The target is a DUF1292 domain-containing protein from Ligilactobacillus. Its binding site combines a helical face with a short stretch of strand and nearby loops.

Target sequence: MSENIFFNPGDSIASDFDFNKAYVSAQIYRHKAEKPVLIVQEKDGRPYFIFDEDAAIEQETDEAKKFSVIKKI

The starting binder is an antibody Fv: VH: QITLKESGPTLVKPTQTLTLTCTFSGFSLSTDVVEVSWIRQPPGKALEWLASIDYDDEKTYNPSLKSRLTVTKDTSKNQVVLTMTNMDPVDTATYYCARMYIVNFDYWGQGTLVTVSS VL: DIQMTQSPSSLSTSVGDRVTITCRASQDVHPLVAWYQQKPGKAPKLLIYDATKLQSGVASRFSGSGSGTDFTFTISSLQPEDVATYFCQQGHYAYITFGQGTKLEIK

Binder residues carry the prefix H: for the heavy chain or L: for the light chain, and target residues have no prefix. Numbering runs sequentially along each chain and follows no antibody scheme. All structures and binding effects here are model predictions, and experiments might show something different.

At the start, the heavy chain covers the helix from F19 to H31, while CDR-L3 lies along the strand at V69, I70 and K71. Each variant is made from, and compared with, the baseline, meaning the best design so far.

Variant 1 is H:D32V/L:H30F. H:D32 in CDR-H1 has no stable contact with the target, and L:H30 in CDR-L1 only grazes D44, Y48 and I70. The pair is strongly disfavored by the calculation, which finds no reliable binding arrangement. Such sparse contacts do not explain the loss, and either mutation could be responsible.

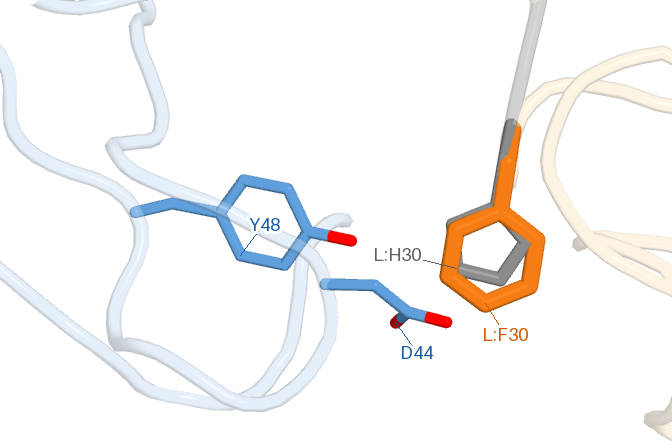
L:H30F is laid onto the baseline pose near D44 and Y48, with the old side chain gray, the new one orange and target residues blue. The close-ups each come from a single predicted structure, whose polar contacts are dashed; the text follows the consensus of the predictions, so the two can differ.

Variant 2 is H:I102L/L:A94Y. H:I102 in CDR-H3 rests against F19, N20 and Y23, while L:A94 in CDR-L3 just reaches K71. The change is predicted to be severely damaging, leaving no dependable complex. Leucine branches differently from isoleucine and may fit the helix poorly, or tyrosine may be too large beside K71.

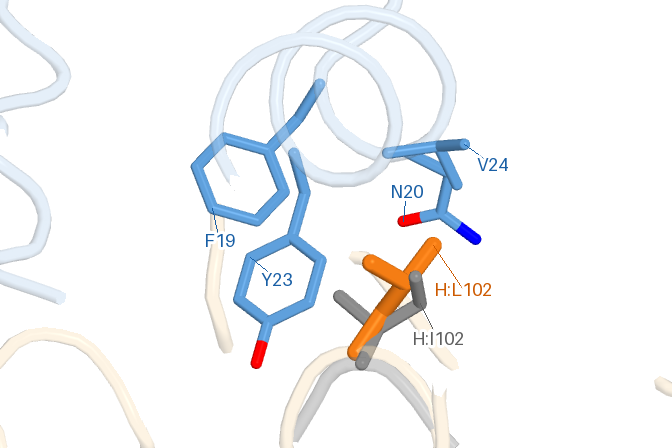
H:I102L is overlaid on the baseline pose beside F19, N20, Y23 and V24.

In variant 3, L:H30Y/L:H92A, the lightly engaged L:H30 changes along with L:H92 of CDR-L3, which hydrogen-bonds to the V69 backbone and leans on I70. The calculation strongly disfavors this and cannot place the binder with confidence. Alanine cannot make that side-chain bond, a plausible cost, though the tyrosine may also contribute.

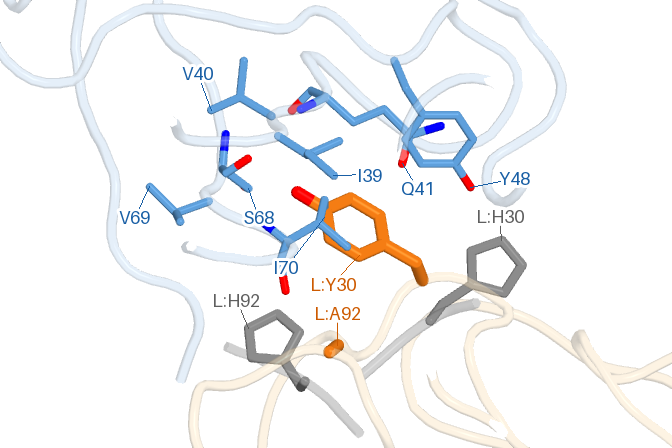
L:H30Y/L:H92A is laid onto the baseline pose near Y48, S68, V69 and I70.

Variant 4, H:V34M/L:H92K, replaces the same strand-binding histidine and a CDR-H1 valine with no lasting target contact. It is predicted to be highly damaging, and no trustworthy pose emerges. A positive charge at L:92 is apparently not enough in this pairing, although methionine could separately disturb the heavy-chain loop.

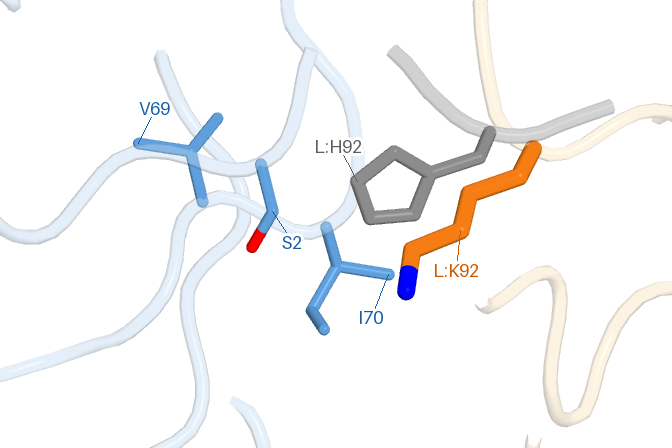
L:H92K is shown with S2, V69 and I70.

Variant 5 is H:V33S/L:A94W. H:V33 in CDR-H1 sits against Q27, and L:A94 brushes K71. The pair is heavily disfavored, with the binder's placement left uncertain. Serine offers less nonpolar surface and tryptophan needs far more room, so lost packing and crowding are both possible.

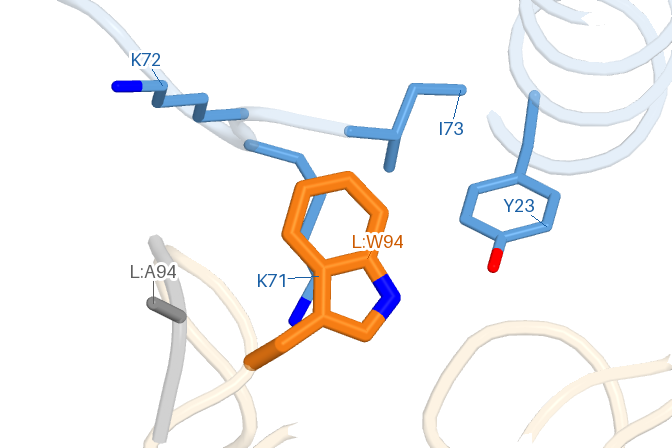
L:A94W is superimposed on the baseline pose with Y23, K71, K72 and I73.

Variant 6, H:I102V/L:H92R, alters the isoleucine on F19, N20 and Y23 and the histidine on V69 and I70. It is predicted to be advantageous, and both mutations pass into the baseline.

H:V102 keeps the same helix partners. L:R92 lies against I70 and hydrogen-bonds to S2 and the backbones of V69 and I70, while its own backbone bonds to K71. Elsewhere, H:Y101 meets V24 and L:H30 bonds to and rests on D44, although L:Y93 lets go of V69, I70 and K72. Arginine's long reach and multiple hydrogen-bond donors suit exposed backbone carbonyls, which may explain the gain, but the valine's share cannot be separated.

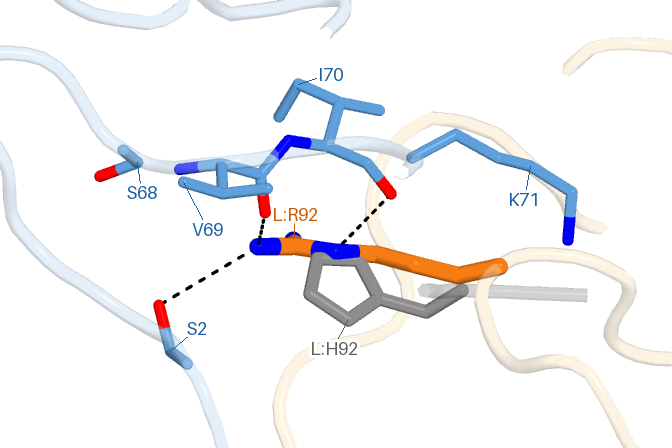
L:H92R is shown with S2 and the strand from S68 to K71.

Variant 7 is L:L32I/L:R92E. L:L32 in CDR-L1 contacts F19, and L:R92 bonds along the strand. The calculation strongly disfavors the result and yields no credible pose. Glutamate cannot donate hydrogen bonds to carbonyls as arginine does, and isoleucine's branching may also spoil the fit against F19.

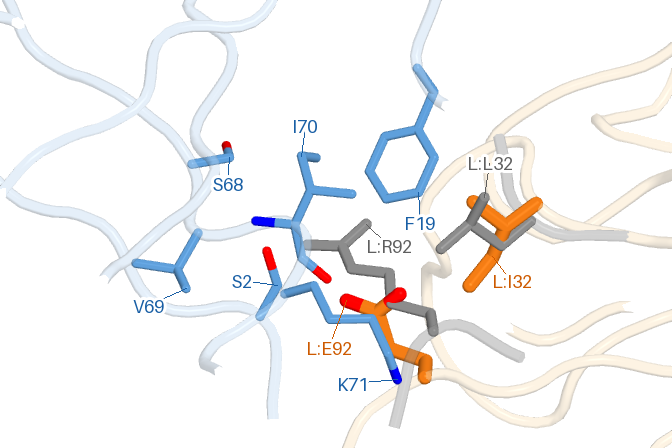
L:L32I/L:R92E is laid onto the baseline pose near S2, F19, V69, I70 and K71.

Variant 8 is H:Y55E/L:Q27I. H:Y55 in CDR-H2 lies on the target's Q27, bonding to its side chain and backbone, while L:Q27 in CDR-L1 touches M1. The predicted damage is large. H:E55 retains the side-chain bond and packing but loses the backbone bond, and L:I27 hardly reaches M1. L:Y49 also leaves N20, and the L:R92 backbone releases K71. These scattered losses suggest that the binder sits less well as a whole.

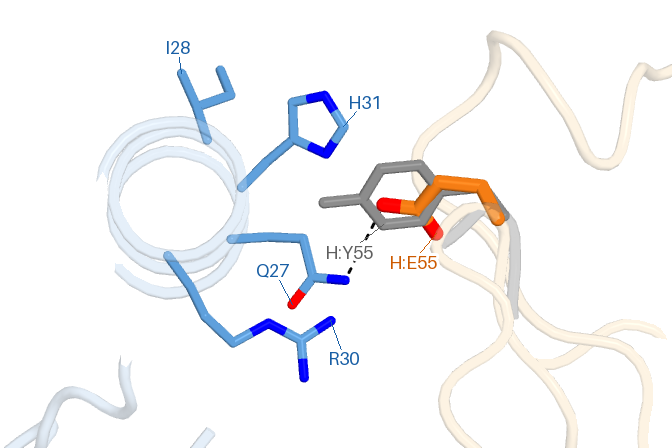
H:Y55E is shown with Q27, I28, R30 and H31.

Variant 9, L:H30Y/L:P31I, changes neighbors in CDR-L1: the histidine bonded to D44 and the proline resting on Y48. It is strongly disfavored, and the bound arrangement is unresolved. Removing proline's backbone constraint while enlarging both side chains might reshape the loop unfavorably.

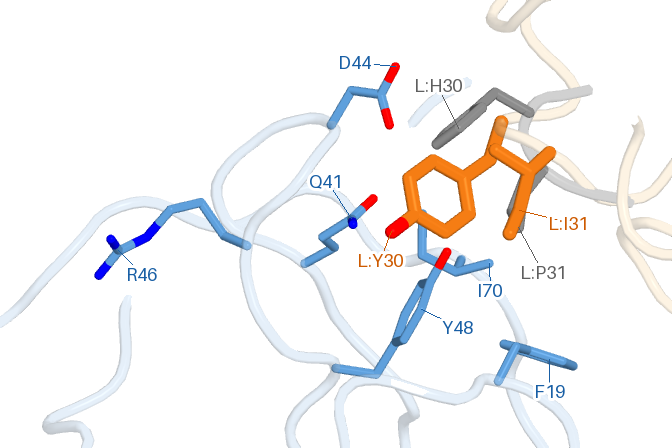
L:H30Y/L:P31I is overlaid on the baseline pose near F19, D44, Y48 and I70.

Variant 10 is H:D54L/H:D56T. Both CDR-H2 aspartates form salt bridges with R30, and H:D56 also bonds to and lies against H31. The pair is predicted to be tolerated, and the baseline stays. H:L54 only skims Q27 and R30, H:T56 still touches H31, and H:Y55 loses part of its hold on Q27. The salt bridges may bring little net benefit, as often happens when water competes for surface charges.

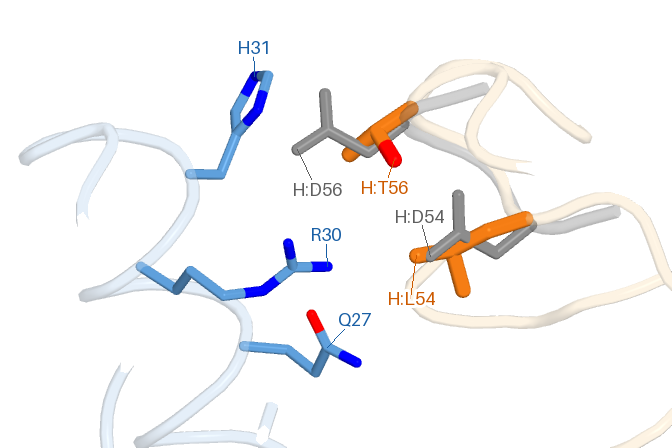
H:D54L/H:D56T is shown with Q27, R30 and H31.

Variant 11, L:R92H/L:A94D, returns the strand-binding arginine to histidine and replaces an alanine that now has no regular target contact. The calculation disfavors it. L:H92 stays against I70 without arginine's hydrogen bonds, and L:Y49 leaves N20, while L:Y93 regains V69 and I70. Those recovered contacts seem insufficient to compensate, though the aspartate may carry its own cost.

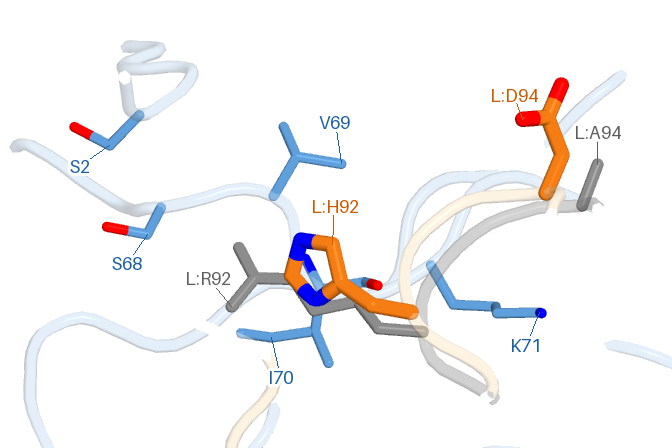
L:R92H/L:A94D is drawn with S2, S68, V69, I70 and K71.

Variant 12 is H:D56N/H:Y101F. H:D56 engages R30 and H31, and H:Y101 in CDR-H3 rests on V24. The computed effect is about neutral, and neither mutation is kept. H:N56 preserves the H31 interactions and H:F101 still covers V24, but neither H:54 nor H:56 now bridges to R30. Those charge pairs again look dispensable, as does the tyrosine hydroxyl.

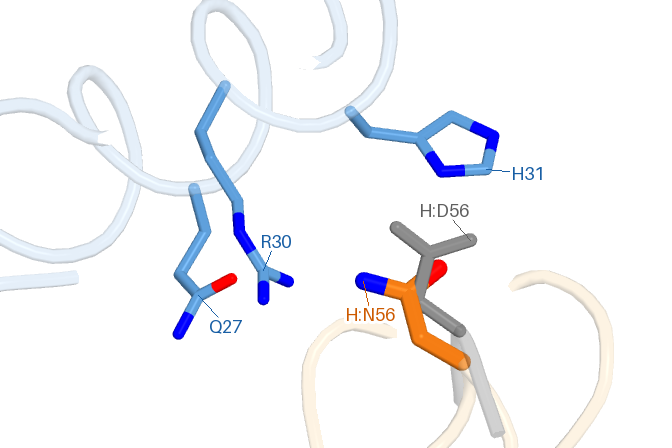
H:D56N is shown with Q27, R30 and H31.

In variant 13, L:H30Y/L:R92A, the residues replaced are the histidine on D44 and the arginine bonded to S2 and the strand. This is predicted to be severely damaging, with no convincing complex. Alanine's inability to reach the strand backbone is a likely factor, but as in variant 3 it comes together with the tyrosine.

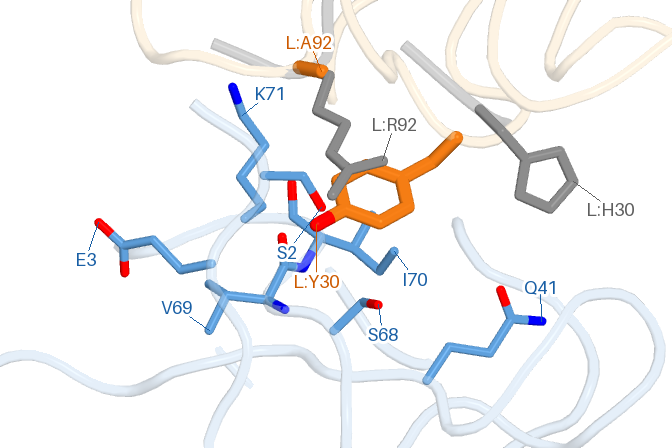
L:H30Y/L:R92A is laid onto the baseline pose near S2, Q41, V69, I70 and K71.

Variant 14, H:V102Q/L:R92Y, changes the valine against F19, N20 and Y23 and the arginine along V69 to K71. The calculation heavily disfavors it and settles on no reliable pose. Glutamine brings a polar amide to a largely aromatic patch, and tyrosine cannot reproduce arginine's bonding pattern, so either side of the interface could suffer.

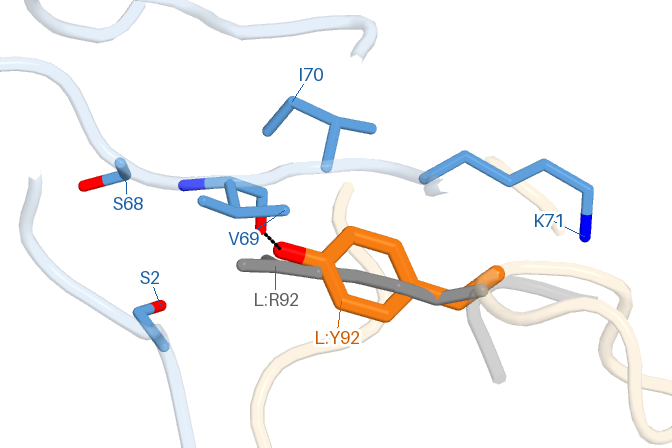
L:R92Y is shown with S2 and residues S68 to K71.

Variant 15 is H:D56I/L:H30Q, replacing the aspartate on R30 and H31 and the histidine on D44. It is predicted to be tolerated, leaving the baseline unchanged. H:I56 lies against H31 and L:Q30 keeps a hydrogen bond to D44, while H:Y55 loses its bond to the Q27 side chain. Glutamine appears to stand in for histidine, and simple packing seems enough at H:56.

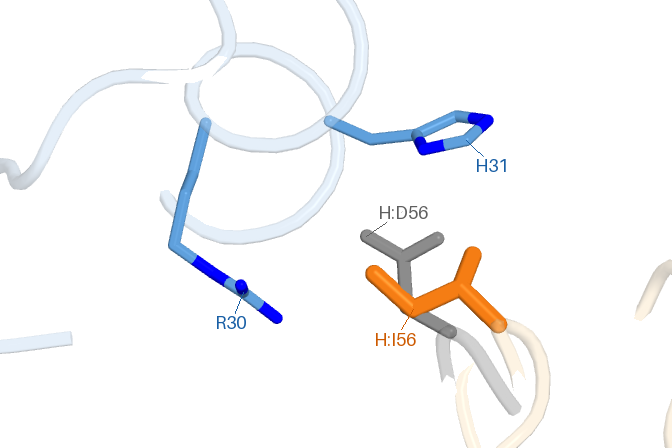
H:D56I is drawn beside R30 and H31.

Variant 16, L:R92I/L:A94D, exchanges the arginine bonded to the strand and the unengaged alanine nearby. The pair is predicted to be damaging. L:I92 scarcely meets I70 and K71, L:D94 only grazes K71 and K72, and L:Y49 leaves N20. New contacts from L:Y93 to E3 and from H:E58 to R30 apparently do not offset this. As in variant 11, the loss of arginine's bonds is a plausible cause, but both variants also carry L:A94D.

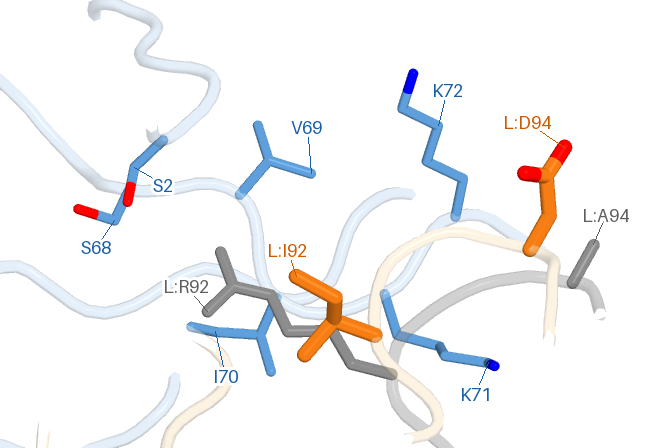
L:R92I/L:A94D is shown with S2 and residues S68 to K72.

Variant 17 is L:P31N/L:Y49A. L:P31 rests on Y48, and the framework residue L:Y49 on N20. The calculation disfavors the change. Neither replacement holds a stable contact, L:H30 shifts from D44 to Y48 and I70, and H:Y55 loses a bond to Q27, although H:E58 now touches R30. Reduced packing or a looser CDR-L1 could account for the decline.

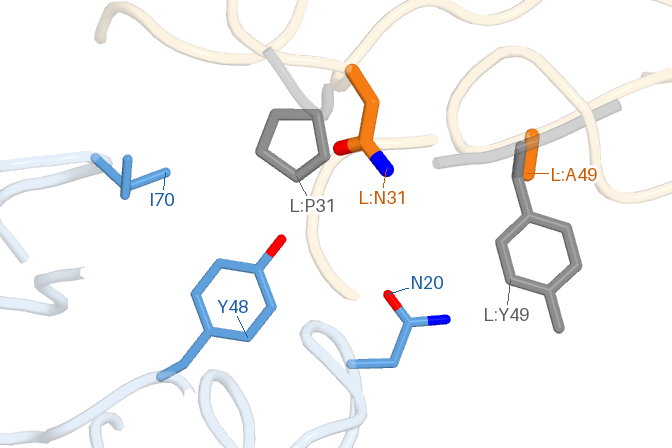
L:P31N/L:Y49A is shown with N20, Y48 and I70.

Variant 18, L:H30F/L:P31K, replaces the histidine bonded to D44 and the proline against Y48. It is favored by the calculation, and both mutations are kept.

L:F30 settles against S68 and I70, while L:K31 only brushes D44. H:Y55 gains contact with H31, L:Y49 leaves N20, and a close approach between the like charges of L:D50 and D18 disappears. Nonpolar packing on I70 and reduced repulsion may both help. L:H30F also appears in the strongly disfavored variant 1, so the accompanying mutation or the different baseline presumably decides the outcome.

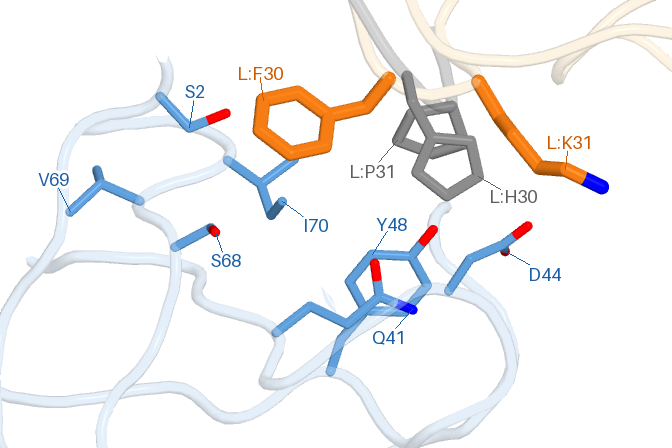
L:H30F/L:P31K is drawn with D44, Y48, S68 and I70.

This is the best design overall. It carries H:I102V/L:H30F/L:P31K/L:H92R, is strongly favored over the starting antibody by the calculation, and has a confidently predicted interface.

Final sequence: VH: QITLKESGPTLVKPTQTLTLTCTFSGFSLSTDVVEVSWIRQPPGKALEWLASIDYDDEKTYNPSLKSRLTVTKDTSKNQVVLTMTNMDPVDTATYYCARMYVVNFDYWGQGTLVTVSS VL: DIQMTQSPSSLSTSVGDRVTITCRASQDVFKLVAWYQQKPGKAPKLLIYDATKLQSGVASRFSGSGSGTDFTFTISSLQPEDVATYFCQQGRYAYITFGQGTKLEIK

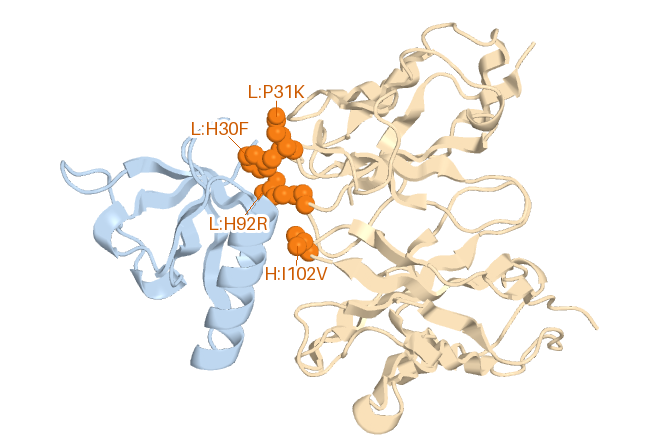
The whole final complex is shown with the target pale blue, the binder pale orange and the side chains that differ from the start as orange spheres.

The predictions favor a binder that holds the target's strand and helix together. On the strand, they favor arginine at L:92, donating hydrogen bonds to the V69 and I70 backbone while the CDR-L3 backbone engages K71. Every variant that installs something else there is disfavored, though each includes a second mutation. Nearby, phenylalanine at L:30 covers S68 and I70 and is favored in combination with lysine at L:31.

On the helix, the favored design places compact nonpolar side chains against the aromatic patch, with H:V102 on F19, N20 and Y23 and L:L32 on F19. Tyrosine or phenylalanine at H:101 covers V24, and tyrosine at H:55 supplies both packing and hydrogen bonds at Q27. L:K53 pairs with D18, although no variant tests it. H:54 and H:56 are permissive, accepting uncharged residues despite their salt bridges to R30.

The predictions argue against combinations that put leucine or glutamine at H:102, glutamate at H:55, tyrosine at L:30, or a large aromatic or aspartate at L:94. Because every mutation is tested with a partner, these are cautions about combinations, and the most consistent one is to avoid giving up the hydrogen bonds from L:92 to the strand backbone.